Designing a minibinder for a Pseudomonas 3'-5' exonuclease

The target is a 3'-5' exonuclease from Pseudomonas.

Target sequence: MNIEAKLLHLQAIQNLLAPYRYLYCVDLEATCDEVGESESPRQLAVVPAQMETIEIGLVVIDLETLEIVDEFQRFVRPQINPILTDFCKKLTSVQQTDVDSAGTYVEVGEELGAFLAQYPNAAWASWGNYDARQLKQDAGF

Starting binder: EEEEEEGGLYIFLPGDKYLLIRMYMKRDGDKVRIRISVLLGDDDDDEFIEEFEFDDDDLDSLLIRLLFALVVAIAERFKKRFKFRRR

This is the structural model for those sequences.
């Protein structure tokens, strides 16, 4: 690809991002269980439809400076399966005490909304197409 | 087949579109080169709308350096440090 074509491509990318001042970079952890290694599968199983967010991580990047300018981190208390499986604790490193003392999903969502209000004109991002898409789809924030 | 992962940094845009930014390391003789791929995609489509590829020799452009720094900074923050530094 010649240099003129690359400059046009750079301009196109810049134009797609030009409306945004900030980038919200999201990382989530959720309840889970490992099929086939649960010590009490009937009592401790978490099926995919019952997955609940237990930690929200978000950093705010200023797209003019490319610096992280703020961060939001909260644990979330799961309600469907409030006791974390051993698999979940191993995978996420989230401890039972972290979630037991945390606010509910609704409460944390309200805190997040107030936090994000400080950084308008933002796009959403995540590593992989899962975490940010999941958070955007949750209408209960 | 020198891709490190099939994922990457997704930036979500209006109209169910997204940018997917990937960073590769490729061998070029005795040197390792860094390439950045930026893909424009659509949730309703299996194929990417546009694909742009840059490497560290192409342009001494502020935008390329910004995209590279952004990908590295986000990856470092999410993979190793962010989740468990505070208990």
């Amino acid at each position: 690809m010649n240099i003129e074509a690359k400059l046009l491509h750079l301009q196109a990318i810049q134009n797609l991002l030009a409306p945004y001042r900030y980038l919200y970079c999201v990382d989530l952890e959720a309840t889970c269980d490992e099929v086939g290694e649960s010590e009490s599968p009937r009592q401790l199983a978490v099926v995919p439809a019952q997955m609940e967010t237990i930690e929200i991580g978000l950093v705010v990047i200023d797209l003019e400076t490319l610096e992280i300018v703020d961060e939001f981190q909260r644990f979330v208390r799961p309600q469907i399966n409030p006791i974390l499986t051993d698999f979940c604790k191993k995978l996420t490193s989230v401890q039972q005490t972290d979630v037991d003392s945390a606010g509910t999903y609704v409460e944390v969502g309200e805190e997040l909304g107030a936090f994000l209000a400080q950084y308008p004109n933002a796009a959403w991002a995540s590593w992989g197409n899962y975490d940010a898409r999941q958070l955007k789809q949750d209408a209960g924030f | 087949e020198e891709e490190e992962e099939e994922g990457g940094l997704y930036i979500f845009l209006p109209g169910d579109k997204y940018l997917l930014i990937r960073m590769y390391m490729k061998r070029d003789g005795d040197k390792v080169r860094i390439r950045i791929s930026v893909l424009l995609g659509d949730d309703d489509d299996d194929e990417f709308i546009e694909e742009f590829e840059f490497d560290d020799d192409d342009l001494d452009s502020l935008l390329i350096r910004l995209l590279f720094a952004l990908v590295v900074a986000i990856a470092e923050r999410f993979k190793k440090r962010f989740k468990f530094r505070r208990r």

Nothing here is measured: every structure and every effect on binding is a computed prediction.

1. Does the binder bind better with its leucine 63 changed to tyrosine, alanine 75 to methionine and lysine 83 to valine? No, predicted binding is about the same, so the starting binder remains the baseline. On the binder's helix, Tyr63 keeps target Leu10 and Gln14 and adds Ile13, while Met75 meets target Trp127 as alanine does. The extra bulk brings no evident benefit.

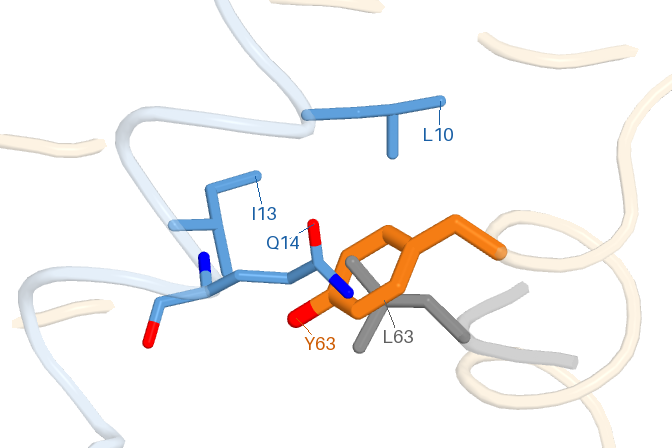
Leucine 63 (gray) to tyrosine (orange), with target Leu10, Ile13 and Gln14 (blue). These views use one predicted model apiece and draw its polar contacts as dashes; a bond that most other predictions lack is treated as absent in the text.

2. Which way does binding move with glutamate 5 to isoleucine, phenylalanine 54 to tyrosine and leucine 63 to serine? Neither way, by prediction. The binder shifts, and its Tyr54 loses target Lys6 and only grazes Leu10. Binder Ser63 hydrogen-bonds to target Gln14, perhaps compensating.

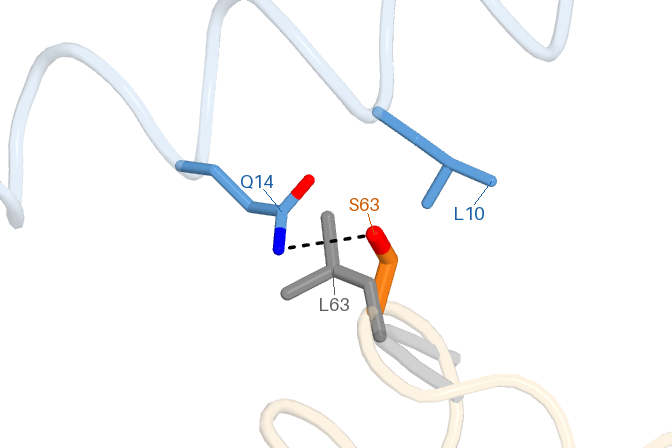
Leucine 63 to serine, with target Leu10 and Gln14.

3. Do glycine 8 to leucine, leucine 70 to isoleucine and arginine 77 to histidine enhance affinity over the baseline? No, computed affinity is comparable. Binder Ile70 loses target Leu23 and Ile61. Binder His77 trades a salt bridge to target Glu71 for a hydrogen bond and reaches Val59 and Ile68. Gains and losses may cancel.

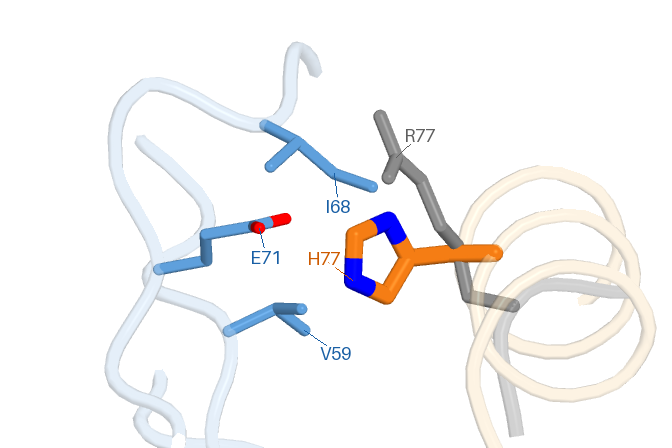
Arginine 77 to histidine, with target Val59, Ile68 and Glu71.

4. What is the verdict on phenylalanine 12 to isoleucine, leucine 19 to phenylalanine and phenylalanine 84 to threonine? Unfavourable; predicted binding goes down. In the binder's first strand, Ile12 keeps the backbone hydrogen bond to target Trp124 but loses Ala125 and Asn129. Losing this ring may outweigh binder Phe19's new contacts with target Ile13 and Leu16.

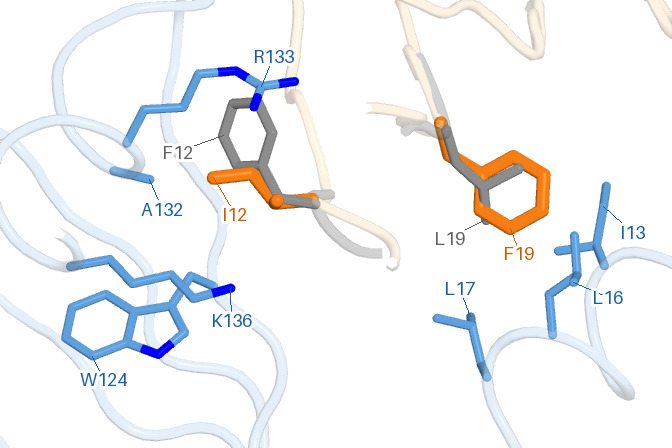
Phenylalanine 12 to isoleucine and leucine 19 to phenylalanine, with target Ile13, Leu16, Trp124 and Arg133.

5. Is binding better with tyrosine 10 to valine, leucine 13 to arginine and phenylalanine 82 to aspartate? No, it is predicted to be far worse, and no reliable complex emerges. Binder Leu13 rests against target Leu16 in the baseline, so a charge beside that nonpolar surface is one plausible cause.

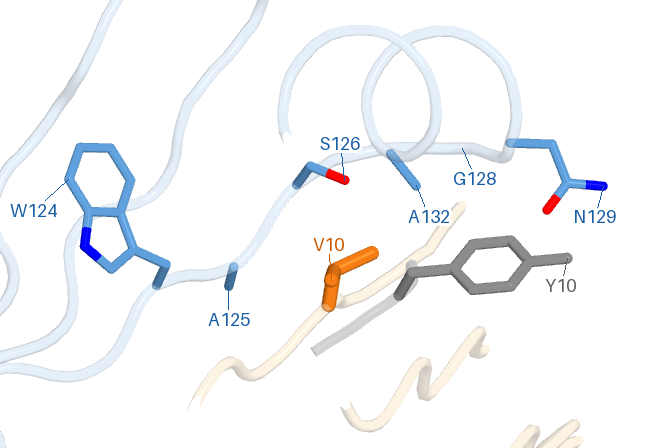
Tyrosine 10 to valine, with target Ser126, Gly128 and Asn129.

6. In which direction do glycine 8 to leucine, leucine 13 to phenylalanine and arginine 85 to lysine move binding? Upward: predicted binding improves, and this design becomes the baseline. Binder Phe13 extends beyond target Leu16 to Leu17 and Tyr20, while binder Phe48 gains target His9, Ala12 and Ile13. Since binder Leu8 also appears in the neutral design 3, the ring's broader hydrophobic coverage is the likelier contributor, though it is not tested alone.

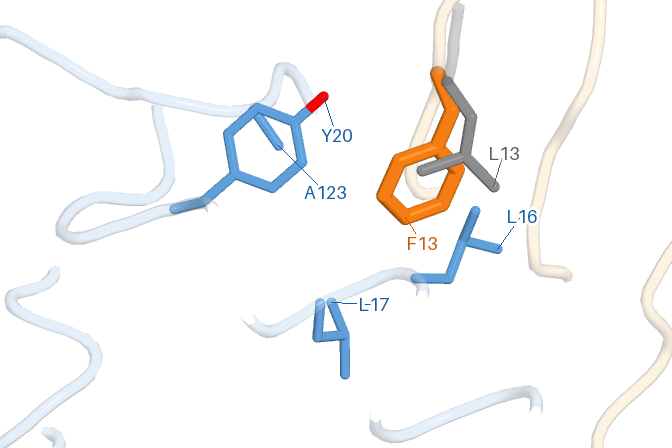
Leucine 13 to phenylalanine, with target Leu16, Leu17 and Tyr20.

7. Is affinity enhanced by tyrosine 10 to threonine, proline 14 to glutamate and glutamate 51 to aspartate? No, modelled affinity is comparable. Binder Thr10 gives up target Gly128, Asn129 and Tyr130 but keeps its backbone hydrogen bond to Ser126, as binder Asp51 does with target Lys6. The backbone may be what matters at these positions.

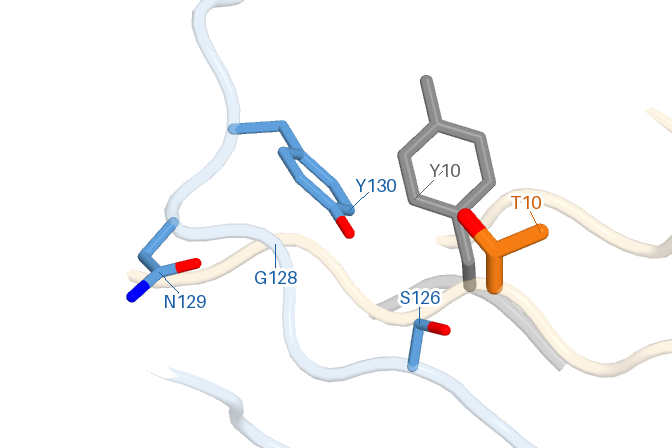
Tyrosine 10 to threonine, with target Ser126, Gly128, Asn129 and Tyr130.

8. How would you judge lysine 17 to tryptophan, tyrosine 18 to isoleucine and phenylalanine 48 to histidine? Unfavourable; predicted binding falls sharply, and the binder's placement is uncertain. Of the replaced residues, only Phe48 is well engaged, against target His9, Ala12 and Ile13. The more polar histidine may suit that helix face poorly.

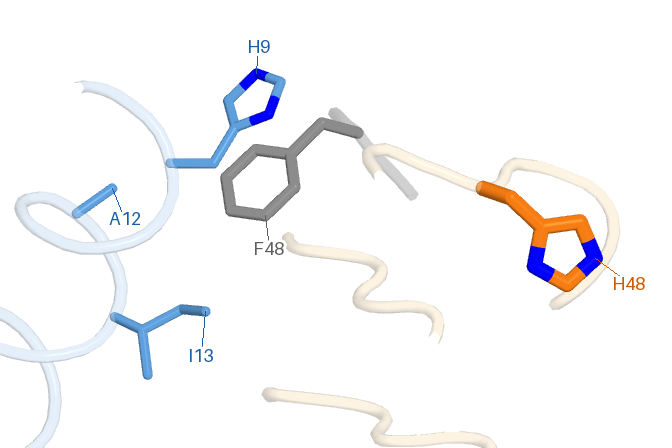
Phenylalanine 48 to histidine, overlaid on the baseline pose, with target His9, Ala12 and Ile13.

9. Does the binder do better with glutamate 50 to aspartate, phenylalanine 52 to methionine and lysine 85 to proline? No, computed binding is far worse. The binder's shorter Asp50 loses the salt bridge to target Lys6, and its Phe48 loses target His9 and Ala12. New contacts, including a bridge from binder Asp58 to the same lysine, apparently fail to compensate.

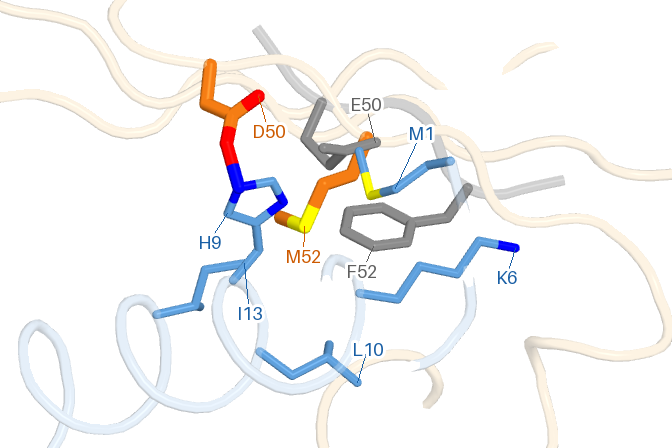
Glutamate 50 to aspartate and phenylalanine 52 to methionine, with the baseline overlaid on the new pose beside target Lys6, His9 and Ile13.

10. Where does binding go with leucine 9 to threonine, phenylalanine 13 to histidine and phenylalanine 78 to lysine? Steeply downward in the prediction, with no dependable bound structure. In the baseline, binder Leu9 and Phe78 both touch target Trp127, and binder Phe13 covers target Leu16 and Leu17. Each replacement adds polarity at a hydrophobic contact, so any could be responsible.

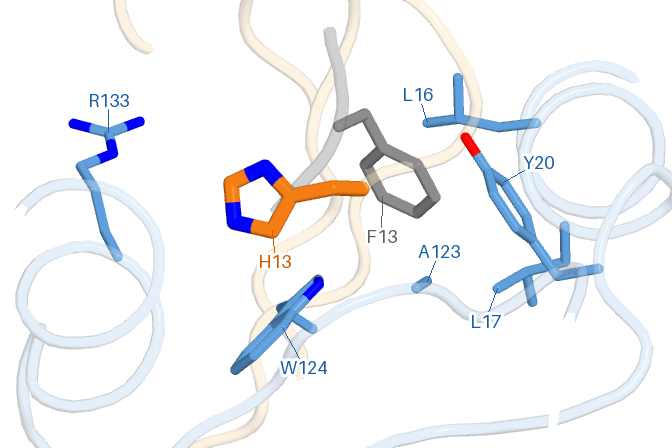
Phenylalanine 13 to histidine, overlaid on the baseline pose, with target Leu16, Leu17 and Tyr20.

11. Do leucine 8 to methionine, tyrosine 18 to arginine and alanine 73 to proline enhance affinity? No, expected affinity is greatly diminished, and the binder cannot be placed reliably. Its Pro73 lacks the backbone hydrogen a helix needs and may distort the helix that faces the target.

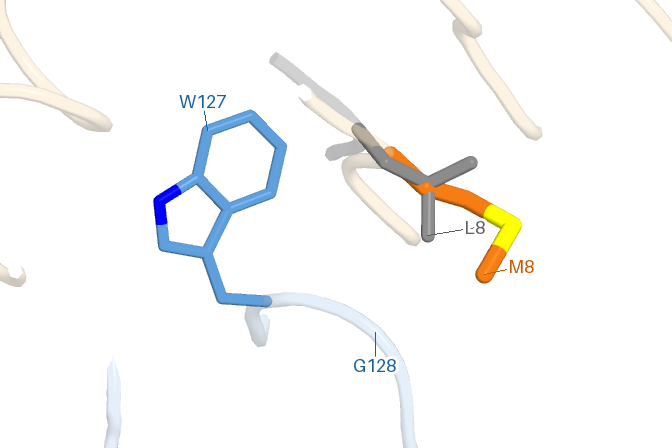
Leucine 8 to methionine, with target Trp127 and Gly128.

12. What verdict fits tyrosine 10 to arginine, phenylalanine 12 to tyrosine and serine 61 to histidine? Favourable; predicted binding goes up, giving a new baseline. Binder Tyr12 stays against target Ala132 and Arg133 and adds hydrogen bonds to Ser126, Asp131 and the Tyr130 backbone. Its hydroxyl probably helps by pairing with these polar groups, although binder His61 also gains a contact, with target Leu10.

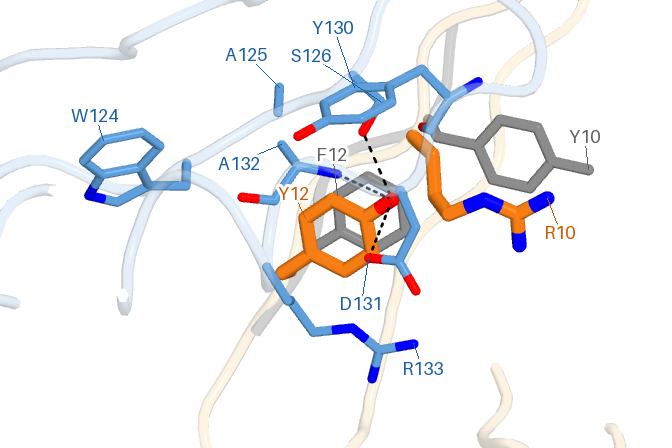
Phenylalanine 12 to tyrosine and tyrosine 10 to arginine, with target Ser126, Tyr130 and Asp131.

13. Is binding better with glutamate 47 to methionine, leucine 63 to valine and isoleucine 74 to leucine? Yes, it is predicted to be better, and this design becomes the baseline. Binder Leu74 keeps target Cys25, Ile61 and Trp127, while binder Val63, Ala69 and Leu70 gain target Gln14, Leu66 and Leu63, respectively. Binder Met47 makes no lasting contact, so a better-seated helix is a reasonable inference.

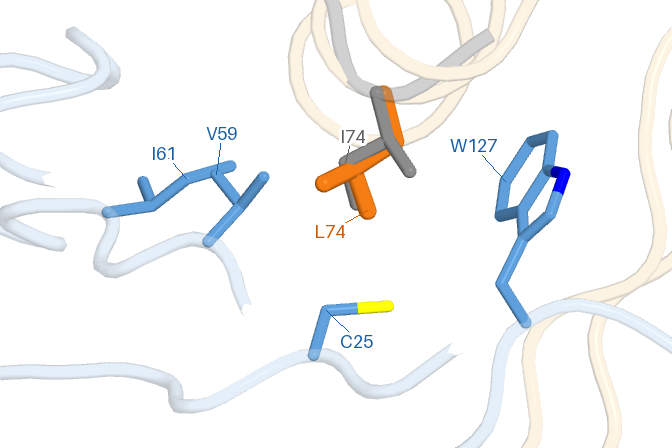
Isoleucine 74 to leucine, with target Cys25, Ile61 and Trp127.

14. Which way do arginine 10 to lysine, glycine 29 to serine and arginine 87 to glutamine move binding? Downward: modelled binding deteriorates greatly. Binder Lys10 retains the backbone bond to target Ser126, though binder Asp43 loses its salt bridge to target Arg133. These modest changes do not explain so large a fall.

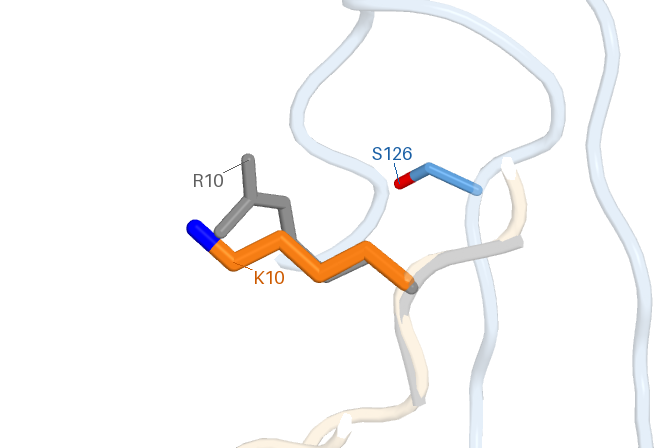
Arginine 10 to lysine, with target Ser126.

15. Does affinity exceed the baseline's with phenylalanine 48 to methionine, alanine 73 to valine and alanine 75 to phenylalanine? No, predicted affinity is much diminished. Binder Met48 lets go of target His9, Ala12 and Ile13, binder Phe75 only brushes target Trp127, and binder Tyr12 loses its hydrogen bond to target Asp131. Together with design 8, this suggests that Phe48 matters, without isolating it.

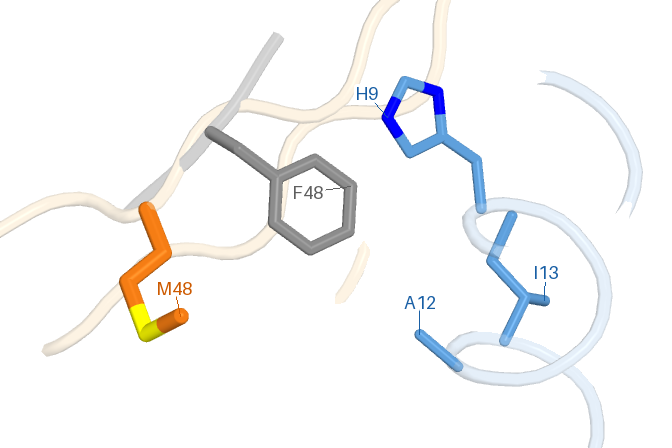
Phenylalanine 48 to methionine, with target His9, Ala12 and Ile13.

16. How would you rate leucine 19 to tyrosine, phenylalanine 48 to histidine and leucine 70 to lysine? Unfavourable; computed binding drops steeply, leaving no trustworthy complex. Binder Lys70 would bring a charge against target Leu23, Ile61 and Leu63, which is probably costly, but losing binder Phe48 could also account for the result.

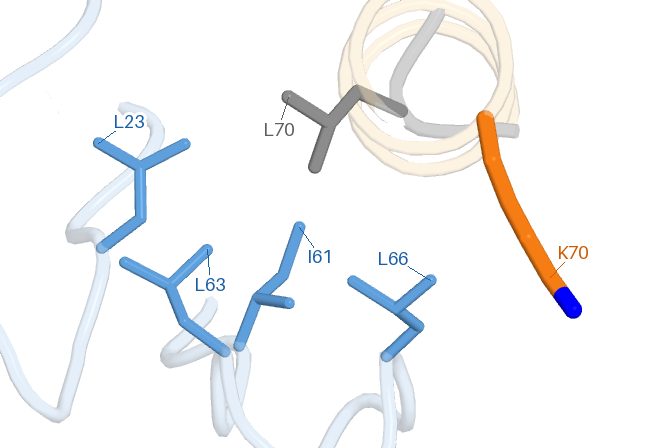
Leucine 70 to lysine, with target Leu23, Ile61, Leu63 and Leu66.

17. Does binding improve with leucine 9 to phenylalanine, glutamate 50 to methionine and alanine 69 to proline? No, it is predicted to be far worse. Binder Phe9 touches more of the target's sheet, but binder Met50 cannot form the salt bridge to target Lys6, and the whole binder shifts. Its Pro69 may also strain the helix.

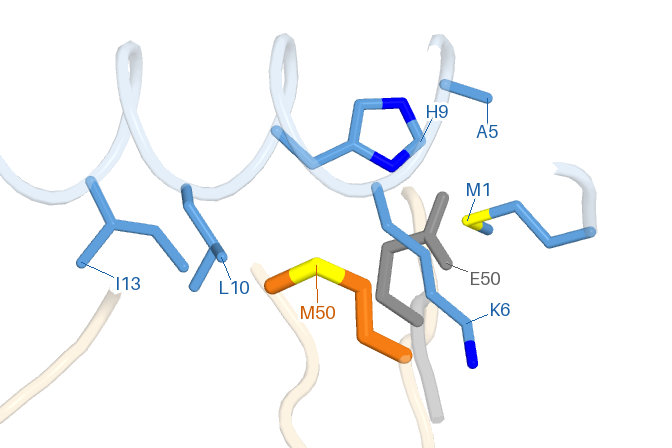
Glutamate 50 to methionine, with target Met1, Lys6, His9 and Leu10.

Design 13 is the best overall and is predicted to bind far better than the starting binder. It carries the replacements from designs 6, 12 and 13.

Its sequence: EEEEEEGLLRIYFPGDKYLLIRMYMKRDGDKVRIRISVLLGDDDDDMFIEEFEFDDDDLDHLVIRLLFALVVALAERFKKRFKFKRR

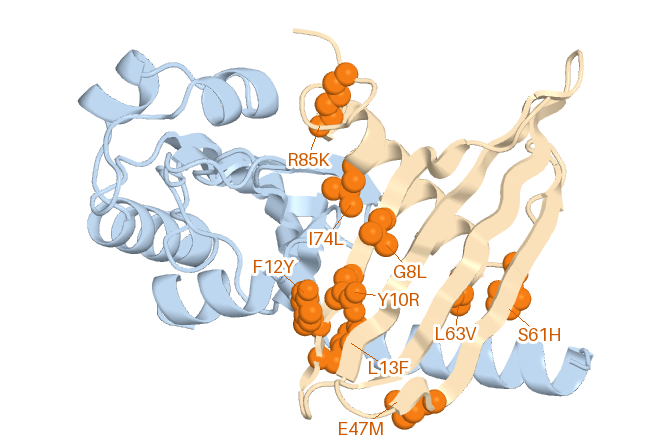
The final complex, with the target pale blue, the binder pale orange and side chains that differ from the start as orange spheres.

The predictions favour a binder whose first strand pairs, through the backbone at positions 8, 10 and 12, with target Gly128, Ser126 and Trp124. On that strand, they favour tyrosine at 12 for packing and hydrogen bonding, and phenylalanine at 13 to cover target Leu16, Leu17 and Tyr20. Against the target's first helix, they favour binder Phe48, along with Glu50 to reach target Lys6. The binder's helix appears to need hydrophobic side chains at 70, 74 and 78, facing target Leu23, Cys25, Ile61 and Trp127, whereas binder position 63 tolerates variety.

The predictions argue against prolines in that helix, charges at binder positions 13, 70 and 78, and removal of Phe48, Glu50 or the ring at 12. Because every design combines replacements, each of these preferences remains an inference.